Researcher: The target is a signal transduction histidine kinase dimerisation/phosphoacceptor domain-containing protein from Deferribacter.

Target sequence: MNDIELIKKINNFFLHNIRTQLAIIVSGTELLDFEQEFLDIKDSINFSSFLIDCYDAILGVLLDSFDGKYFNENFKVFSLGEKVKKLAEVFNNFKSNNVFIDVKIIEDGNAECNLIVVKNLLSIIIAEAIKYQENKLLIEIKKKSVFIHSDVKDIPEVLFDINKIMENYGVLLYKSKECLEVRIK

Starting minibinder: SKNARVAEFVYQFMPAVRAKDLKTVERIKEKAANGELTPETLEELIAELDPNDVKIKIFAFQARKLLN

Modeller: Every structure and binding outcome here comes from prediction, and nothing is measured.

Researcher: The first variant is R18->K. The binder's R18 sits in a loop and hydrogen-bonds to the backbone of target Q133 and E134. What happens?

Modeller: The prediction is about level with the starting design, which stays the running best. K18 bonds to the backbone of target N97 instead and rests against K131, while binder V54 loses touch with target S44. One long, basic side chain seems able to stand in for another.

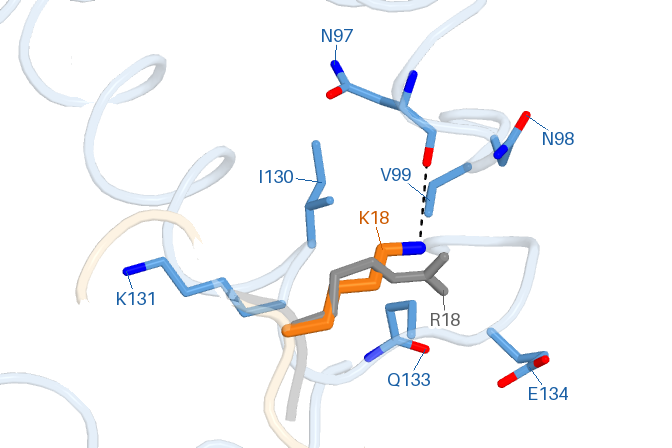
R18->K near target N97, K131, Q133 and E134, with the old side chain gray, the new one orange and target residues blue. In every panel, a dashed line is a polar contact in that particular model; the description keeps to bonds found in a majority of the models.

Researcher: What about Q62->R? In the binder's fourth helix, Q62 lies against target S27.

Modeller: It makes no real difference in silico. R62 keeps that contact and adds a salt bridge to target E30. Binder K65 already pairs with E30, so another partner may add little.

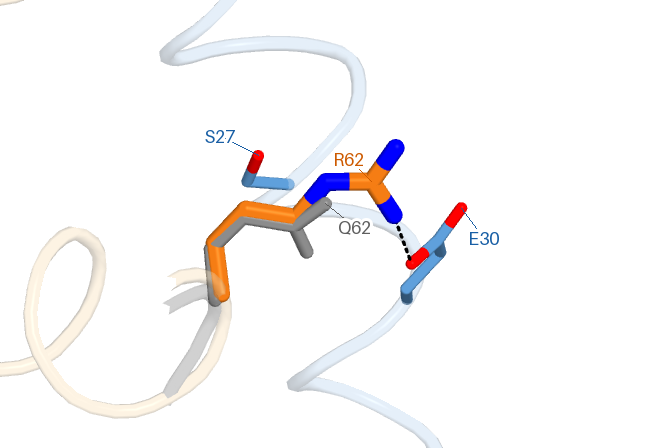
Q62->R beside target S27 and E30.

Researcher: P15, in the binder's first helix, touches target H16 and T20, and its backbone hydrogen-bonds to K131. How does P15->E fare?

Modeller: It underperforms in silico. E15 keeps those contacts and forms a salt bridge with K131, and binder Q12 and A16 gain contacts with target H16 and I24, respectively. But the new acid lies near target E128. Repulsion there, or the loss of proline's rigidity, may outweigh the gains.

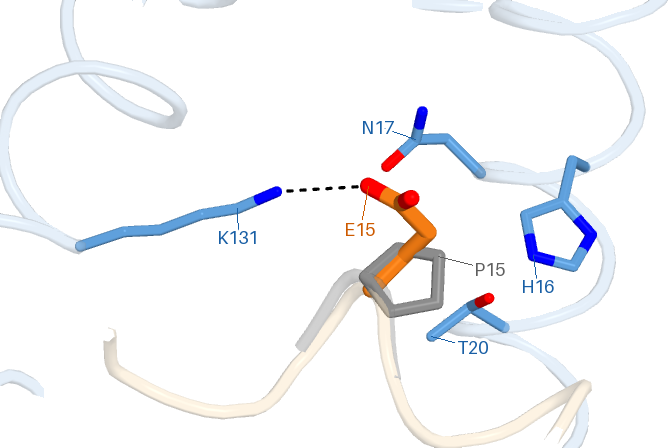
P15->E among target H16, N17, T20 and K131.

Researcher: Back at the glutamine lying against target S27, what does Q62->N do?

Modeller: That variant is expected to be a weaker binder, although N62 still touches S27 and now hydrogen-bonds to it. Since arginine is tolerated, a longer side chain may suit this position, but the contacts themselves don't explain the drop.

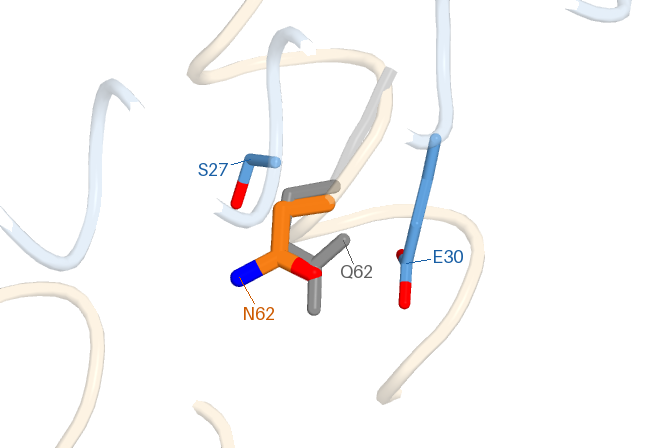
Q62->N with target S27 and E30.

Researcher: And V17->I? This binder loop residue only grazes target K131.

Modeller: The prediction hardly moves. I17 also just brushes K131, so the extra carbon probably has little to work with. Elsewhere, binder A16 gains contact with target I24, and V54 loses S44.

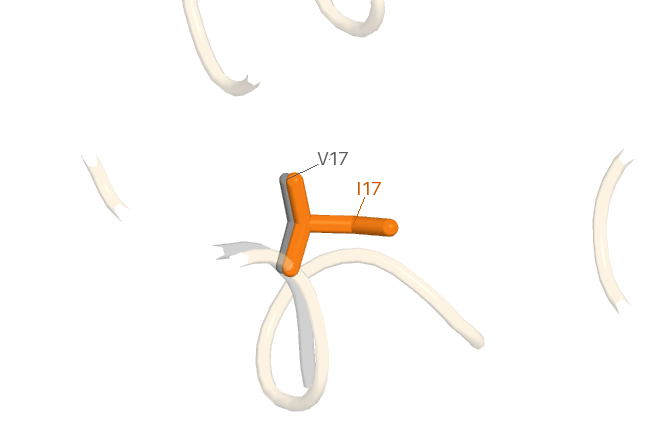
V17->I, with no target residue close enough to be drawn.

Researcher: V54, in the binder's fourth helix, sits against target D40, I41, S44 and S96. What comes of V54->G?

Modeller: It comes out about even. G54 scarcely reaches the target, but binder K57 now meets D40 and I41, and I58 also meets I41. These neighbours may make up for the missing side chain.

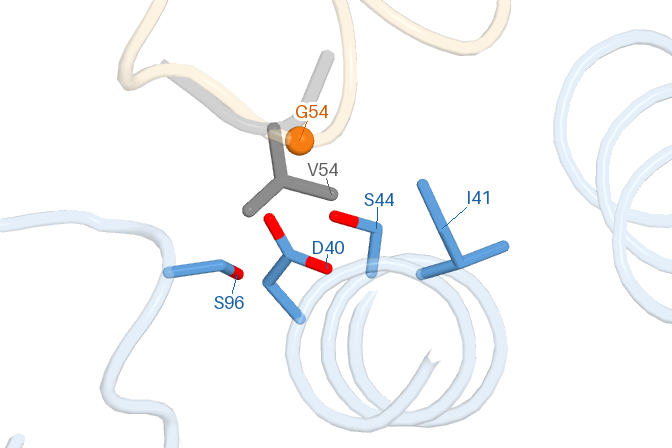
V54->G near target D40, I41, S44 and S96.

Researcher: A turn along that helix, I58 rests on target S27 and G28. How about I58->W?

Modeller: It falls far behind in the prediction, and the complex cannot be modelled reliably, so there are no new contacts to describe. Glycine and serine let a helix approach closely, and tryptophan is probably too bulky for the space left.

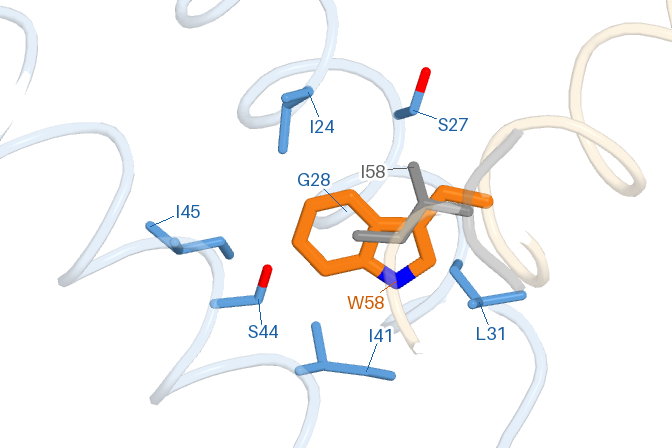
I58->W amid target I24, S27, G28, L31 and I41.

Researcher: And I58->T, at the same spot over S27 and G28?

Modeller: This too underperforms by a wide margin in silico. T58 touches S27 but loses G28, while binder A16 picks up target I24. Threonine is branched like isoleucine but smaller and polar. With the tryptophan result, that suggests a need for a closely fitting, medium-sized hydrophobic residue.

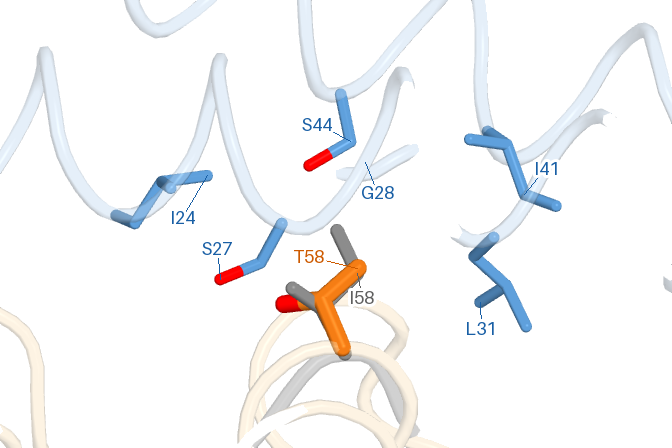
I58->T amid target I24, S27, G28, L31 and I41.

Researcher: Binder K55, also in the fourth helix, leans on target I24. What does K55->N give?

Modeller: Predicted binding is essentially unchanged. N55 gives up I24 and hydrogen-bonds to target S44, while binder A16 gains contact with I24. The exchange seems to balance out.

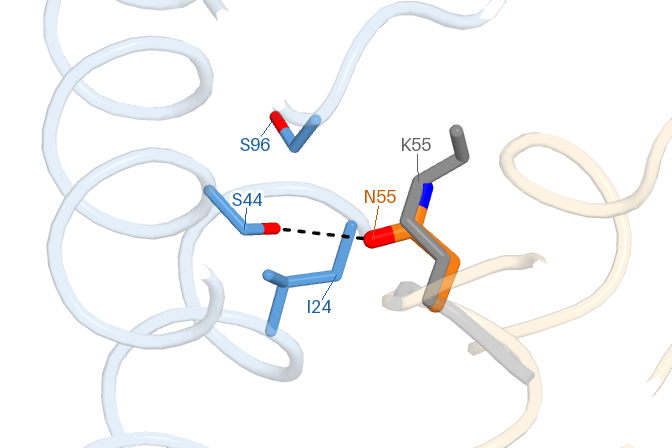
K55->N near target I24, S44 and S96.

Researcher: Take R18->V, at the loop arginine that bonds to the backbone of target Q133 and E134.

Modeller: It comes out behind in the prediction. V18 loses those bonds and only skims target K131. Lysine finds another backbone partner, whereas valine's short side chain cannot donate a hydrogen bond, which likely explains the difference.

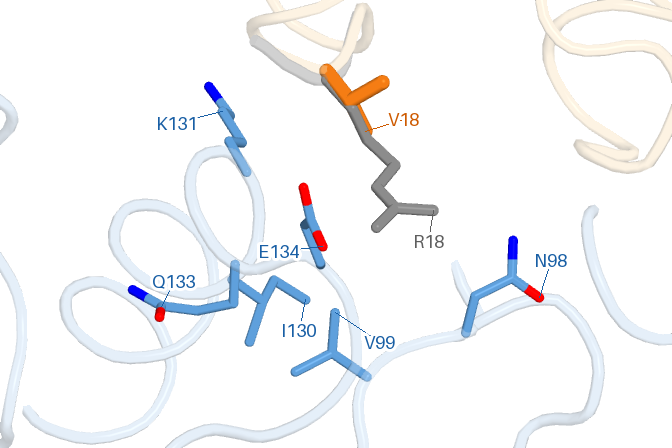
R18->V near target K131, Q133 and E134.

Researcher: What about K57->R? In the binder's fourth helix, K57 lies against target L31.

Modeller: It outperforms the starting design in silico and becomes the running best. R57 trades the L31 contact for salt bridges with target E35 and D40. The charge is the same, so the gain probably comes from arginine's reach and its broad guanidinium group, which can span neighbouring acids.

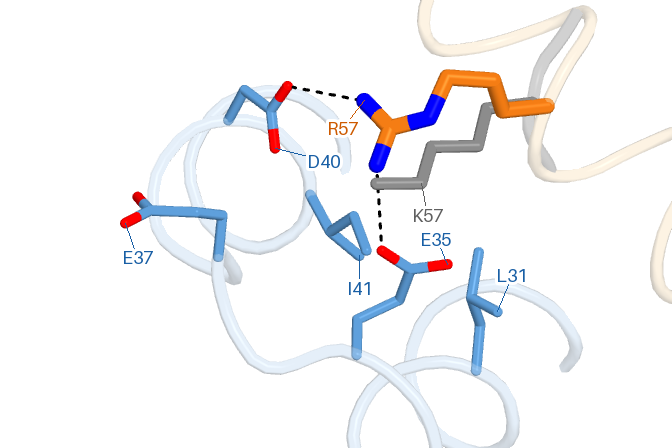
K57->R with target L31, E35, E37, D40 and I41.

Researcher: With R57 carried forward, consider F61->M. On the same helix, F61 nestles against target E30, L31 and F34.

Modeller: A much weaker binder is expected. M61 keeps only L31, and a salt bridge that the running best makes between binder K20 and target E134 disappears. A flexible chain probably cannot cover this patch as a flat ring does.

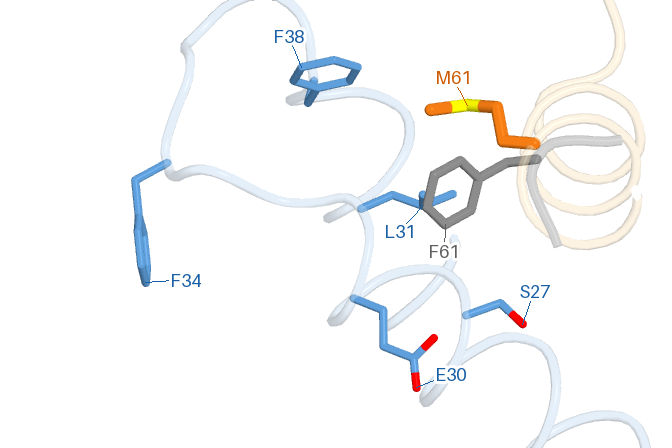
F61->M facing target E30, L31 and F34.

Researcher: How does F61->Y do against those same residues?

Modeller: It trails the running best in silico, though less than methionine does. Y61 keeps E30, L31 and F34, binder I58 gains target I24, and Q62 hydrogen-bonds to S27. The contacts don't account for the loss, although the hydroxyl may be costly to accommodate.

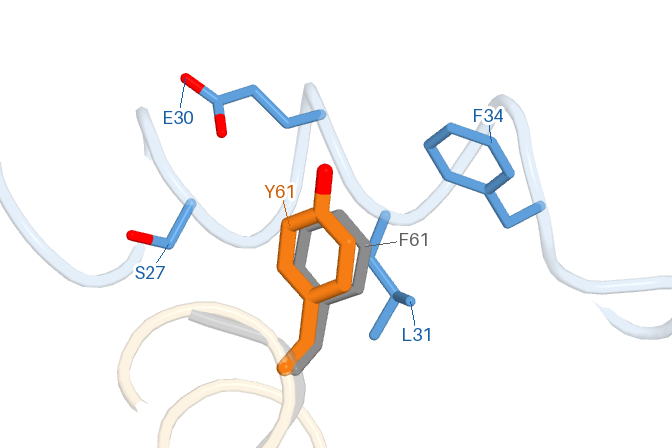
F61->Y facing target E30, L31 and F34.

Researcher: And F61->L, again replacing the ring that meets E30, L31 and F34?

Modeller: It comes out far behind, with no trustworthy arrangement predicted for the complex. Hydrophobicity alone appears insufficient. Both non-aromatic replacements cost more than tyrosine, which points to the ring's shape as important.

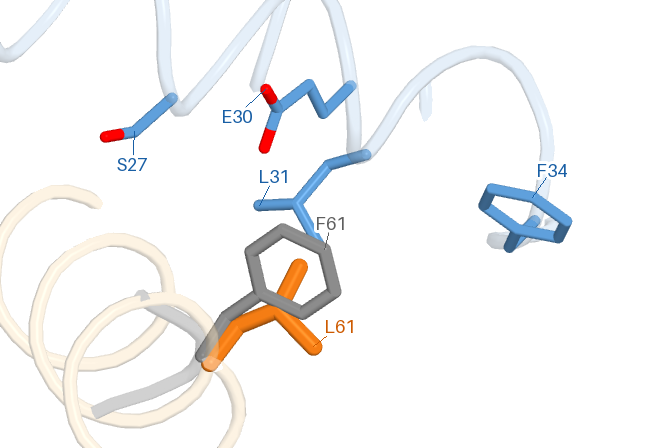
F61->L facing target E30, L31 and F34.

Researcher: In the binder's first helix, Q12 hydrogen-bonds to the backbone of target H16, touches R19, and bonds through its own backbone to T20. What does Q12->D do?

Modeller: This variant is expected to be a stronger binder, and it takes over as the running best. D12 keeps the R19 contact and the backbone bond to T20, and adds a salt bridge with R19. The H16 bond goes, as does binder K20's pairing with target E134. Placing an acid beside the arginine apparently more than compensates.

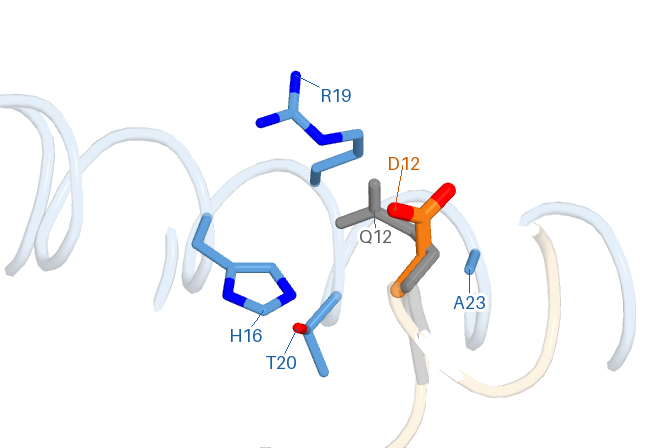
Q12->D beside target H16, R19, T20 and A23.

Researcher: On top of D12 and R57, what about A19->V? In the binder's second helix, A19 makes a backbone-to-backbone hydrogen bond with target K131 and touches Y132.

Modeller: It comes out ahead in the prediction and is kept. V19 preserves both interactions and also presses against K131. Binder K20 regains its salt bridge with target E134, and K55 gains contact with I24. The larger hydrophobic side chain probably fills spare room and steadies this edge of the interface.

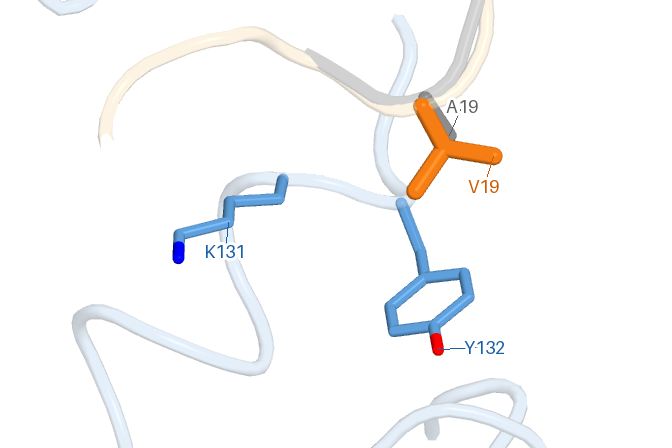
A19->V against target K131 and Y132.

Researcher: Which design is best overall?

Modeller: The one carrying Q12->D + A19->V + K57->R. It far outperforms the start in silico, and its interface is predicted with confidence.

Final sequence: SKNARVAEFVYDFMPAVRVKDLKTVERIKEKAANGELTPETLEELIAELDPNDVKIRIFAFQARKLLN

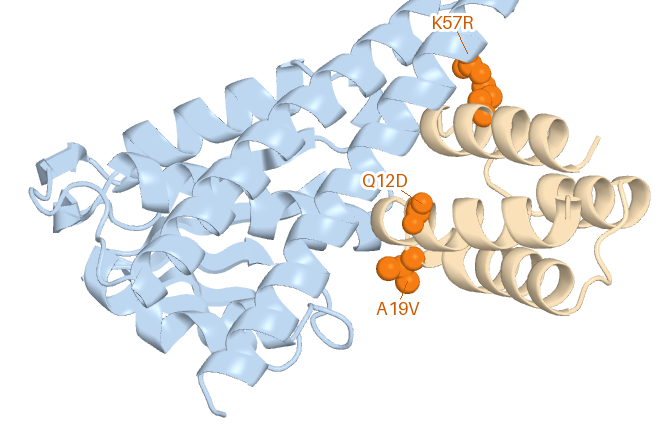
The final complex, with the target pale blue, the binder pale orange and side chains that differ from the start as orange spheres.

Researcher: So what does this target want from a binder?

Modeller: The predictions favor a closely fitted hydrophobic centre on the binder's fourth helix, with isoleucine at 58 over target S27 and G28, and phenylalanine at 61 against E30, L31 and F34. Around it they favor matched charges: arginine at 57 for target E35 and D40, and aspartate at 12 for R19. Near target K131 and Y132, they prefer valine at 19 and a long, basic hydrogen-bond donor at 18, with proline kept at 15. Binder positions 17, 54 and 55 tolerate the edits tried.

They disfavor a bulky or small polar residue at 58, losing the ring or adding a hydroxyl at 61, valine at 18, asparagine at 62, and glutamate at 15 near target E128. An added salt bridge or hydrogen bond does not by itself ensure stronger predicted binding, as the edits at 15 and 62 show.